# Sequence changes in a minibinder against B1L550

The target was the protein with UniProt accession B1L550.

Target sequence: MRLPEELLERARDIHSEAPSHRIKLDRVGSFGLKVPVEFKGFLLLAEADVWVSLPEGRRGVDLSRQVEAIYELSNPPKDPFSLCREAAISLLEKLNYADSSGVSIRFDAPLQDGESLKYYGVEISSIASDEIINKIRVEILGMTACPCTAELIRAYKSSEIAATHTQRSLGILEVSTKAEHPDPDKLASIIERAMSSPLRTYTKRPDEGGLVIRSLSNARLAEDVVREMIHLFLEEFGHLPEDTHILAAVRSMESVHMHDIYAERSFSLDEIRKEISSH

Starting binder sequence: SKVEIRFEGDDPWAFRWALEFMRYMAKWYGAEVEYRIEGDRLTIKITGLPERIRRYLARLAEFLAERFGVEVEYTIEDKE

All structures and outcomes described here are computed predictions, and none has been checked by experiment.

(1) Changing F to K at binder position 63 was predicted to be severely damaging. F63, on the second helix, had rested against target L43, P76 and P77, whereas the lysine variant could not be placed reliably on the target. A charged, flexible side chain probably suited this nonpolar patch poorly. The starting design remained the parent sequence.

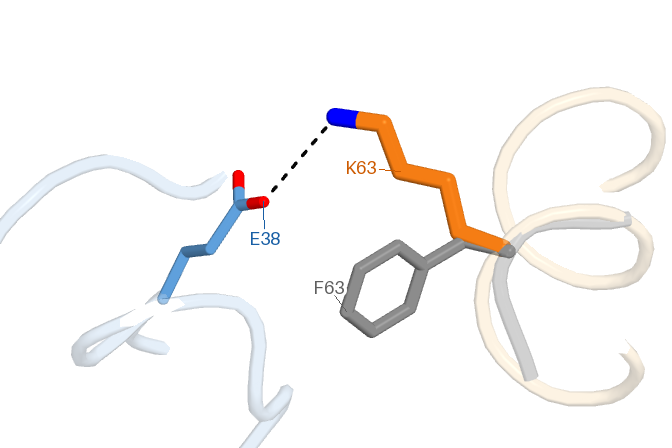
F to K at position 63 near target E38, with the old binder overlaid on the new pose, the old side chain in gray, the new in orange and the target in blue. Only one of the repeated predictions is pictured each time, with dashes for its possible hydrogen bonds; the text follows the consensus of the predictions, so the two can differ.

(2) With I to L at position 37 and F to Y at position 63, predicted affinity was higher. Binder residue 37, on the second strand, made no consistent target contact in either form. Y63 stayed against target P76 and P77 and exchanged the L43 contact for packing and a hydrogen bond with target E38. Adding a hydroxyl while keeping the ring plausibly helped, although neither change was tested alone. Both were carried forward.

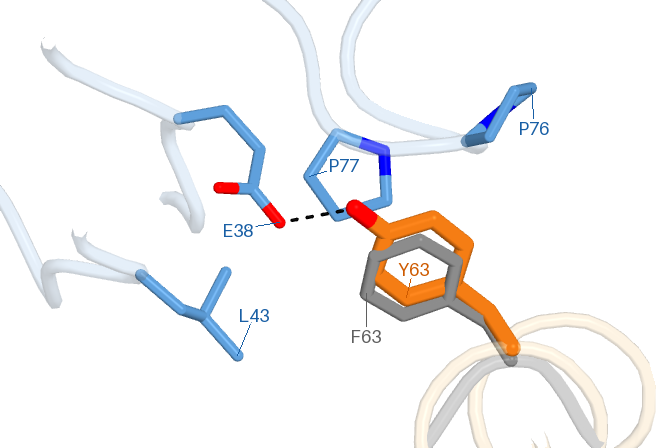
F to Y at position 63, with target E38, L43, P76 and P77.

(3) A variant with Y to E at position 24 scored below the parent sequence and was discarded. Y24, on the first helix, had lain against target L33 and K34 and formed hydrogen bonds with Y71 and the K34 backbone. Glutamate kept only the packing against K34 and formed no salt bridge with it. New contacts from binder W17 and F21 apparently did not compensate.

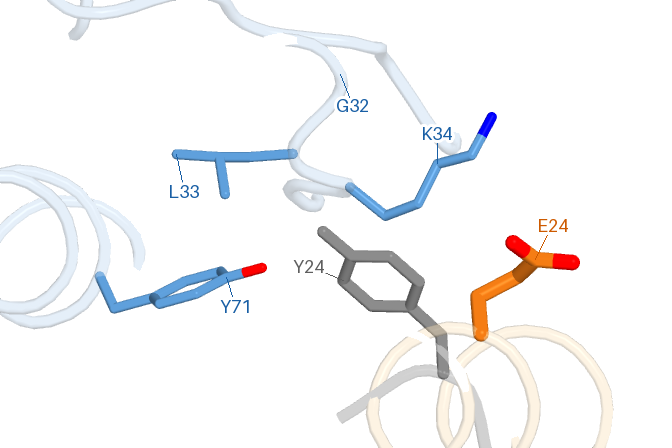
Y to E at position 24, with target G32, L33, K34 and Y71.

(4) Combining Y to W at position 56, L to F at position 60 and V to I at position 70 left predicted affinity about the same. On the second helix, W56 traded a hydrogen bond with target S74 for one with the Y71 backbone, while the larger F60 reached target P36 and N75 as well as P77. Binder loop residue 70 had no lasting target contact. Losses elsewhere, including binder W17 against target P36, may have offset any benefit. The changes were not kept.

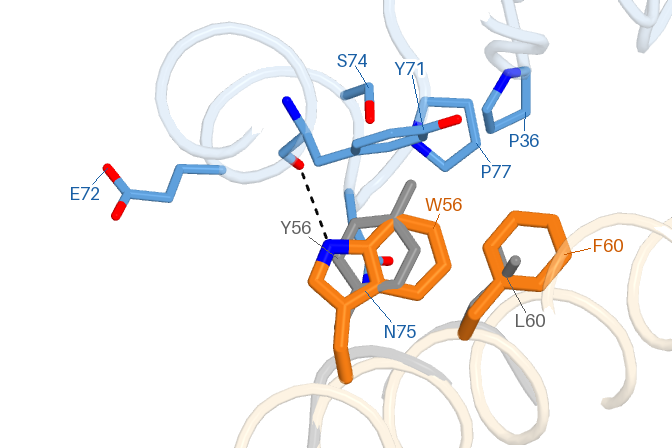
Y to W at position 56 and L to F at position 60, with target P36, Y71, S74, N75 and P77.

(5) After a change of R to Y at position 59, the design was predicted to bind worse. The arginine, on the second helix, had only grazed target N75. Tyrosine settled against N75 and P76, but binder R52 lost its packing against target E68. These contacts did not clearly explain the decline, and arginine was retained.

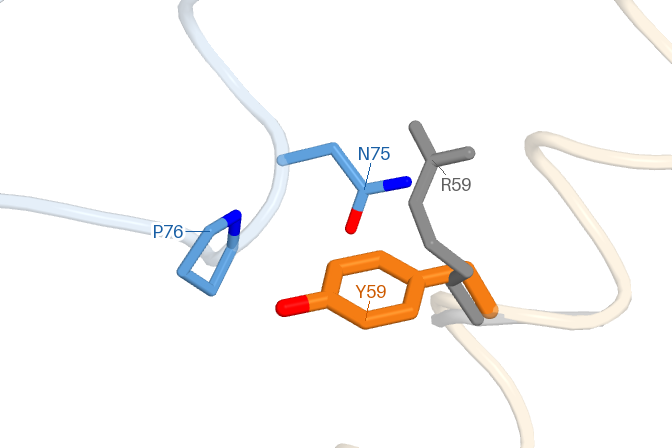
R to Y at position 59, with target N75 and P76.

(6) On its own, Y to W at position 56 scored level with the parent sequence. Both rings lay against target Y71 and N75, and both residues bonded to N75 through their backbone. The hydrogen bond to target S74 again gave way to one with the Y71 backbone, which suggested a roughly even exchange. The variant was set aside.

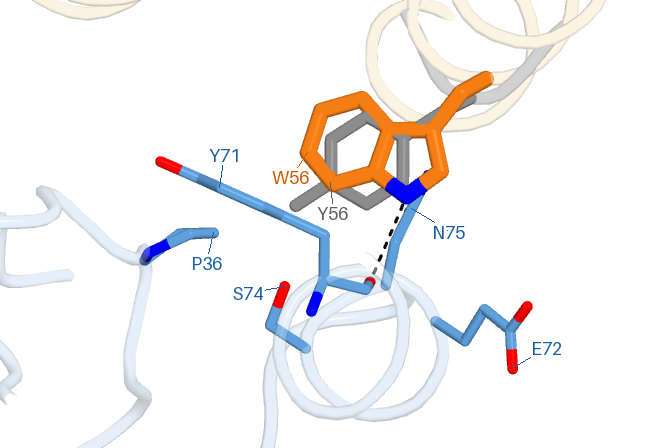
Y to W at position 56, with target Y71, E72, S74 and N75.

(7) A variant carrying K to Q at position 27, W to Y at position 28, E to D at position 38 and Y to W at position 56 was predicted to bind better. Y28, on the first helix, covered target L33 and V67 as tryptophan had, and binder residues 27 and 38 made no persistent target contact. W56 repeated the interactions seen in variant 6, where it had been neutral. The gain therefore seemed to require at least one of the other changes, though the contacts did not reveal which. All four entered the parent sequence.

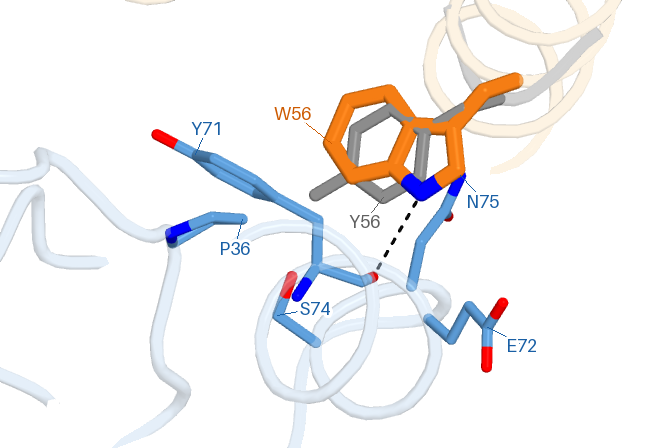
Y to W at position 56, with target P36, Y71, S74 and N75.

(8) Together, L to F at position 60, V to I at position 70 and T to R at position 75 were predicted to be tolerated, without benefit. F60 added target P36 to the N75 and P77 contacts that leucine now made, but binder W56 lost its packing against target Y71. Binder residues 70 and 75 did not steadily engage the target. The parent sequence was retained.

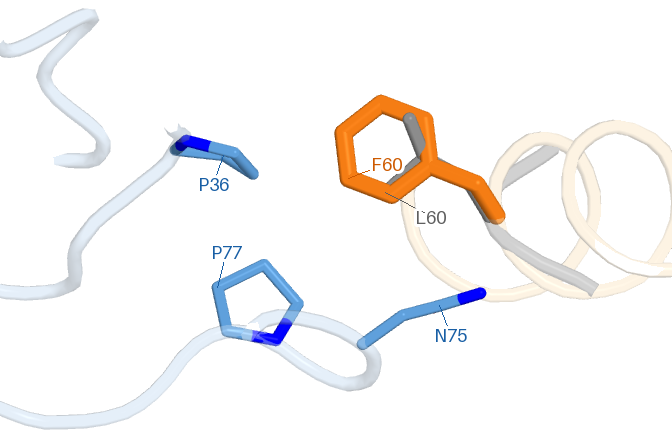
L to F at position 60, with target P36, N75 and P77.

(9) Predicted affinity was essentially unchanged by T to E at position 47 and T to R at position 75. Both sat on binder strands, without stable target contacts. Binder R52 gained packing and a salt bridge with target E72, but this extra charge pair brought no evident advantage, and the variant was not adopted.

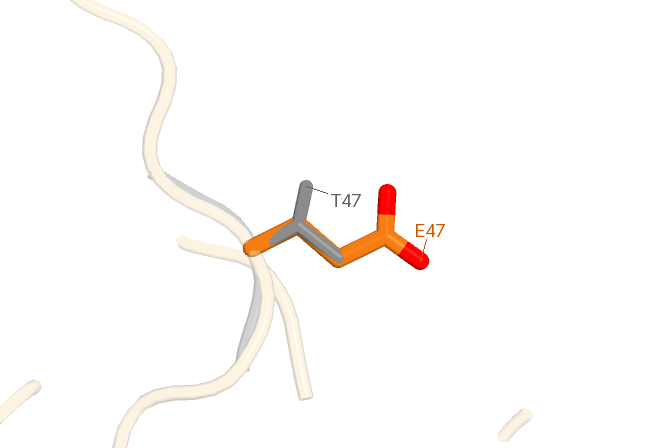
T to E at position 47, with no target residue near enough to be shown.

(10) The combination of W to Y at position 13, D to N at position 40 and L to F at position 60 scored about the same as the parent sequence. Y13, on the first helix, formed a hydrogen bond with the backbone of target L43, which tryptophan had only brushed. F60 again reached target P36, while binder Y24 lost contact with target L33, possibly cancelling these additions. Binder loop residue 40 had no regular target partner. The variant was dropped.

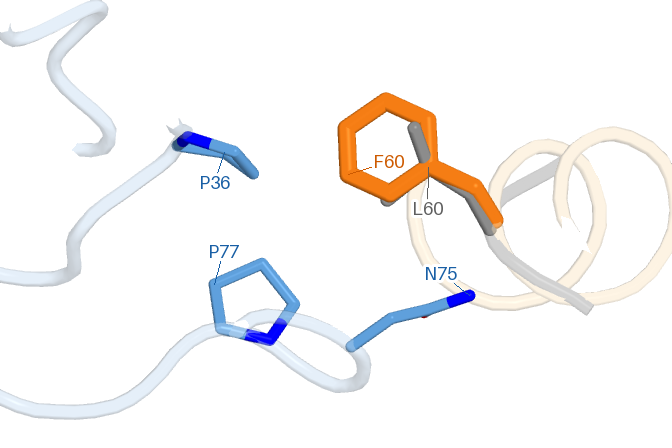
L to F at position 60, beside target P36, N75 and P77.

(11) With T to E at position 47, L to F at position 60 and V to I at position 70, the design was predicted to bind neither better nor worse. Of the three, only F60 consistently met the target, again adding P36. Packing was lost between binder E20 and target L45, and between binder R67 and target E38. The parent sequence stayed in place.

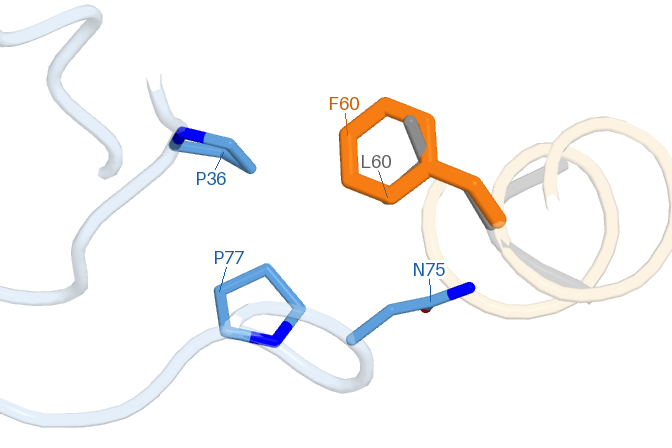
L to F at position 60, shown with target P36, N75 and P77.

(12) A variant combining W to Y at position 13, T to E at position 47, L to F at position 60 and V to I at position 70 scored slightly above the parent sequence. Y13 only skimmed target L43, and binder residues 47 and 70 still lacked steady contacts. F60 gained target P36, this time with no losses elsewhere, which may explain the small advantage. Each change had also appeared in neutral variants, so none could be credited alone. All four were carried forward.

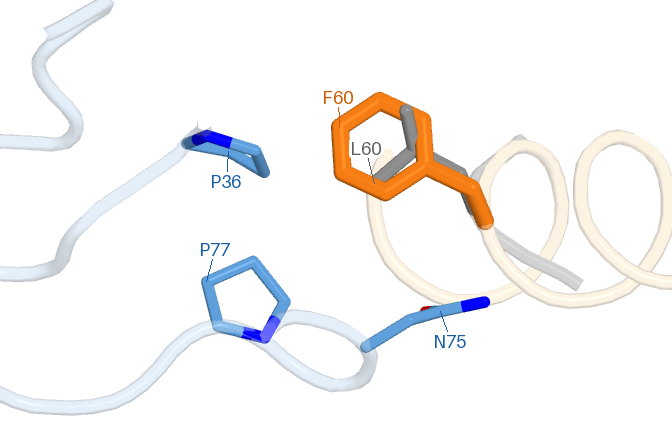
L to F at position 60, near target P36, N75 and P77.

(13) Changing M to L at position 25, D to N at position 40 and T to R at position 75 was predicted to be neutral. M25, on the first helix, had leaned on target Y71, which the shorter leucine scarcely reached. The other two positions made no sustained target contact. Close packing at position 25 thus appeared dispensable in this combination, but the changes were not kept.

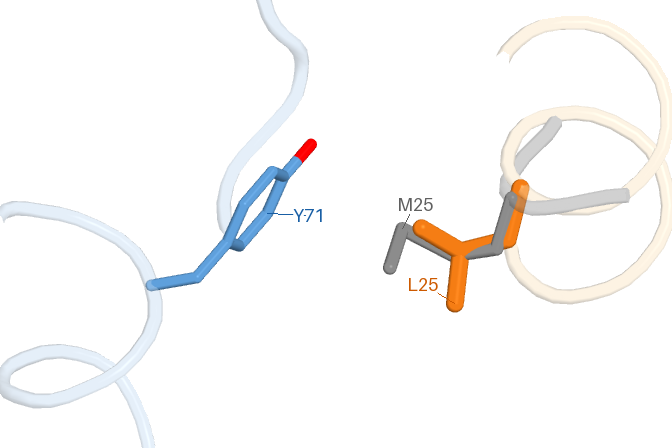
M to L at position 25, with target Y71.

(14) The pair D to N at position 40 and T to R at position 75 left predicted affinity much as it was. This was consistent with their lack of steady target contacts, although binder Y63 gained packing against target E38. Neither change was adopted.

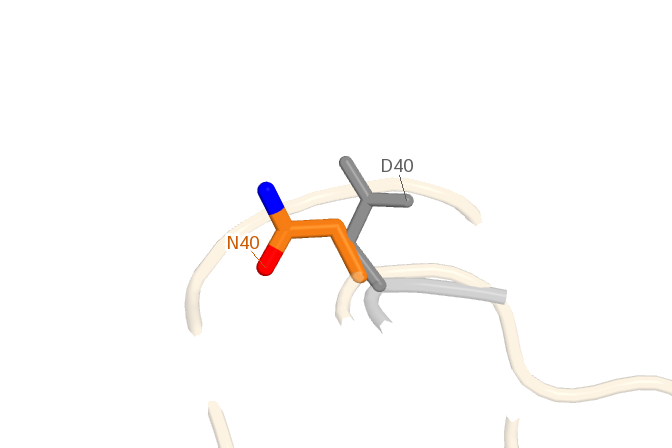
D to N at position 40, with no target residue near enough to be shown.

Variant 12, which included the changes from variants 2 and 7, was the best overall. It scored far above the starting design, and its interface was predicted with moderate confidence.

Final binder sequence: SKVEIRFEGDDPYAFRWALEFMRYMAQYYGAEVEYRLDGDRLTIKIEGLPERIRRWLARFAEYLAERFGIEVEYTIEDKE

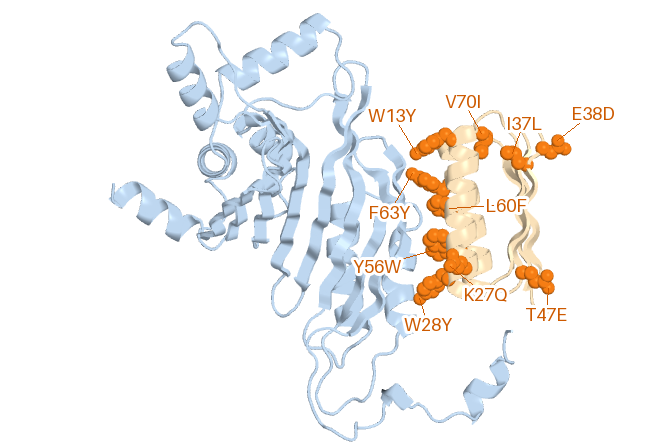
The final complex, with the target in pale blue, the binder in pale orange and side chains that differ from the start as orange spheres.

Overall, the predictions favored two binder helices presenting aromatic side chains, flanked by charged ones. On the first helix, W17 and F21, which were never varied, covered the nonpolar target surface around P36 and L45. Position 24 favored tyrosine over glutamate, with both packing and hydrogen bonding around target L33, K34 and Y71. Either tyrosine or tryptophan at position 28 covered target L33 and V67.

On the second helix, the favored designs had an aromatic ring at position 63 against target P76 and P77, with tyrosine also bonding to target E38. Position 56 accepted tyrosine or tryptophan, and position 60 leucine or phenylalanine. Binder R52 and R67, also never varied, supplied positive charges for target E68 and E72 and for target E38, respectively. The predictions argued against replacing the ring at position 24 with glutamate or that at position 63 with lysine, and against tyrosine at position 59, where added contact came with lower predicted affinity.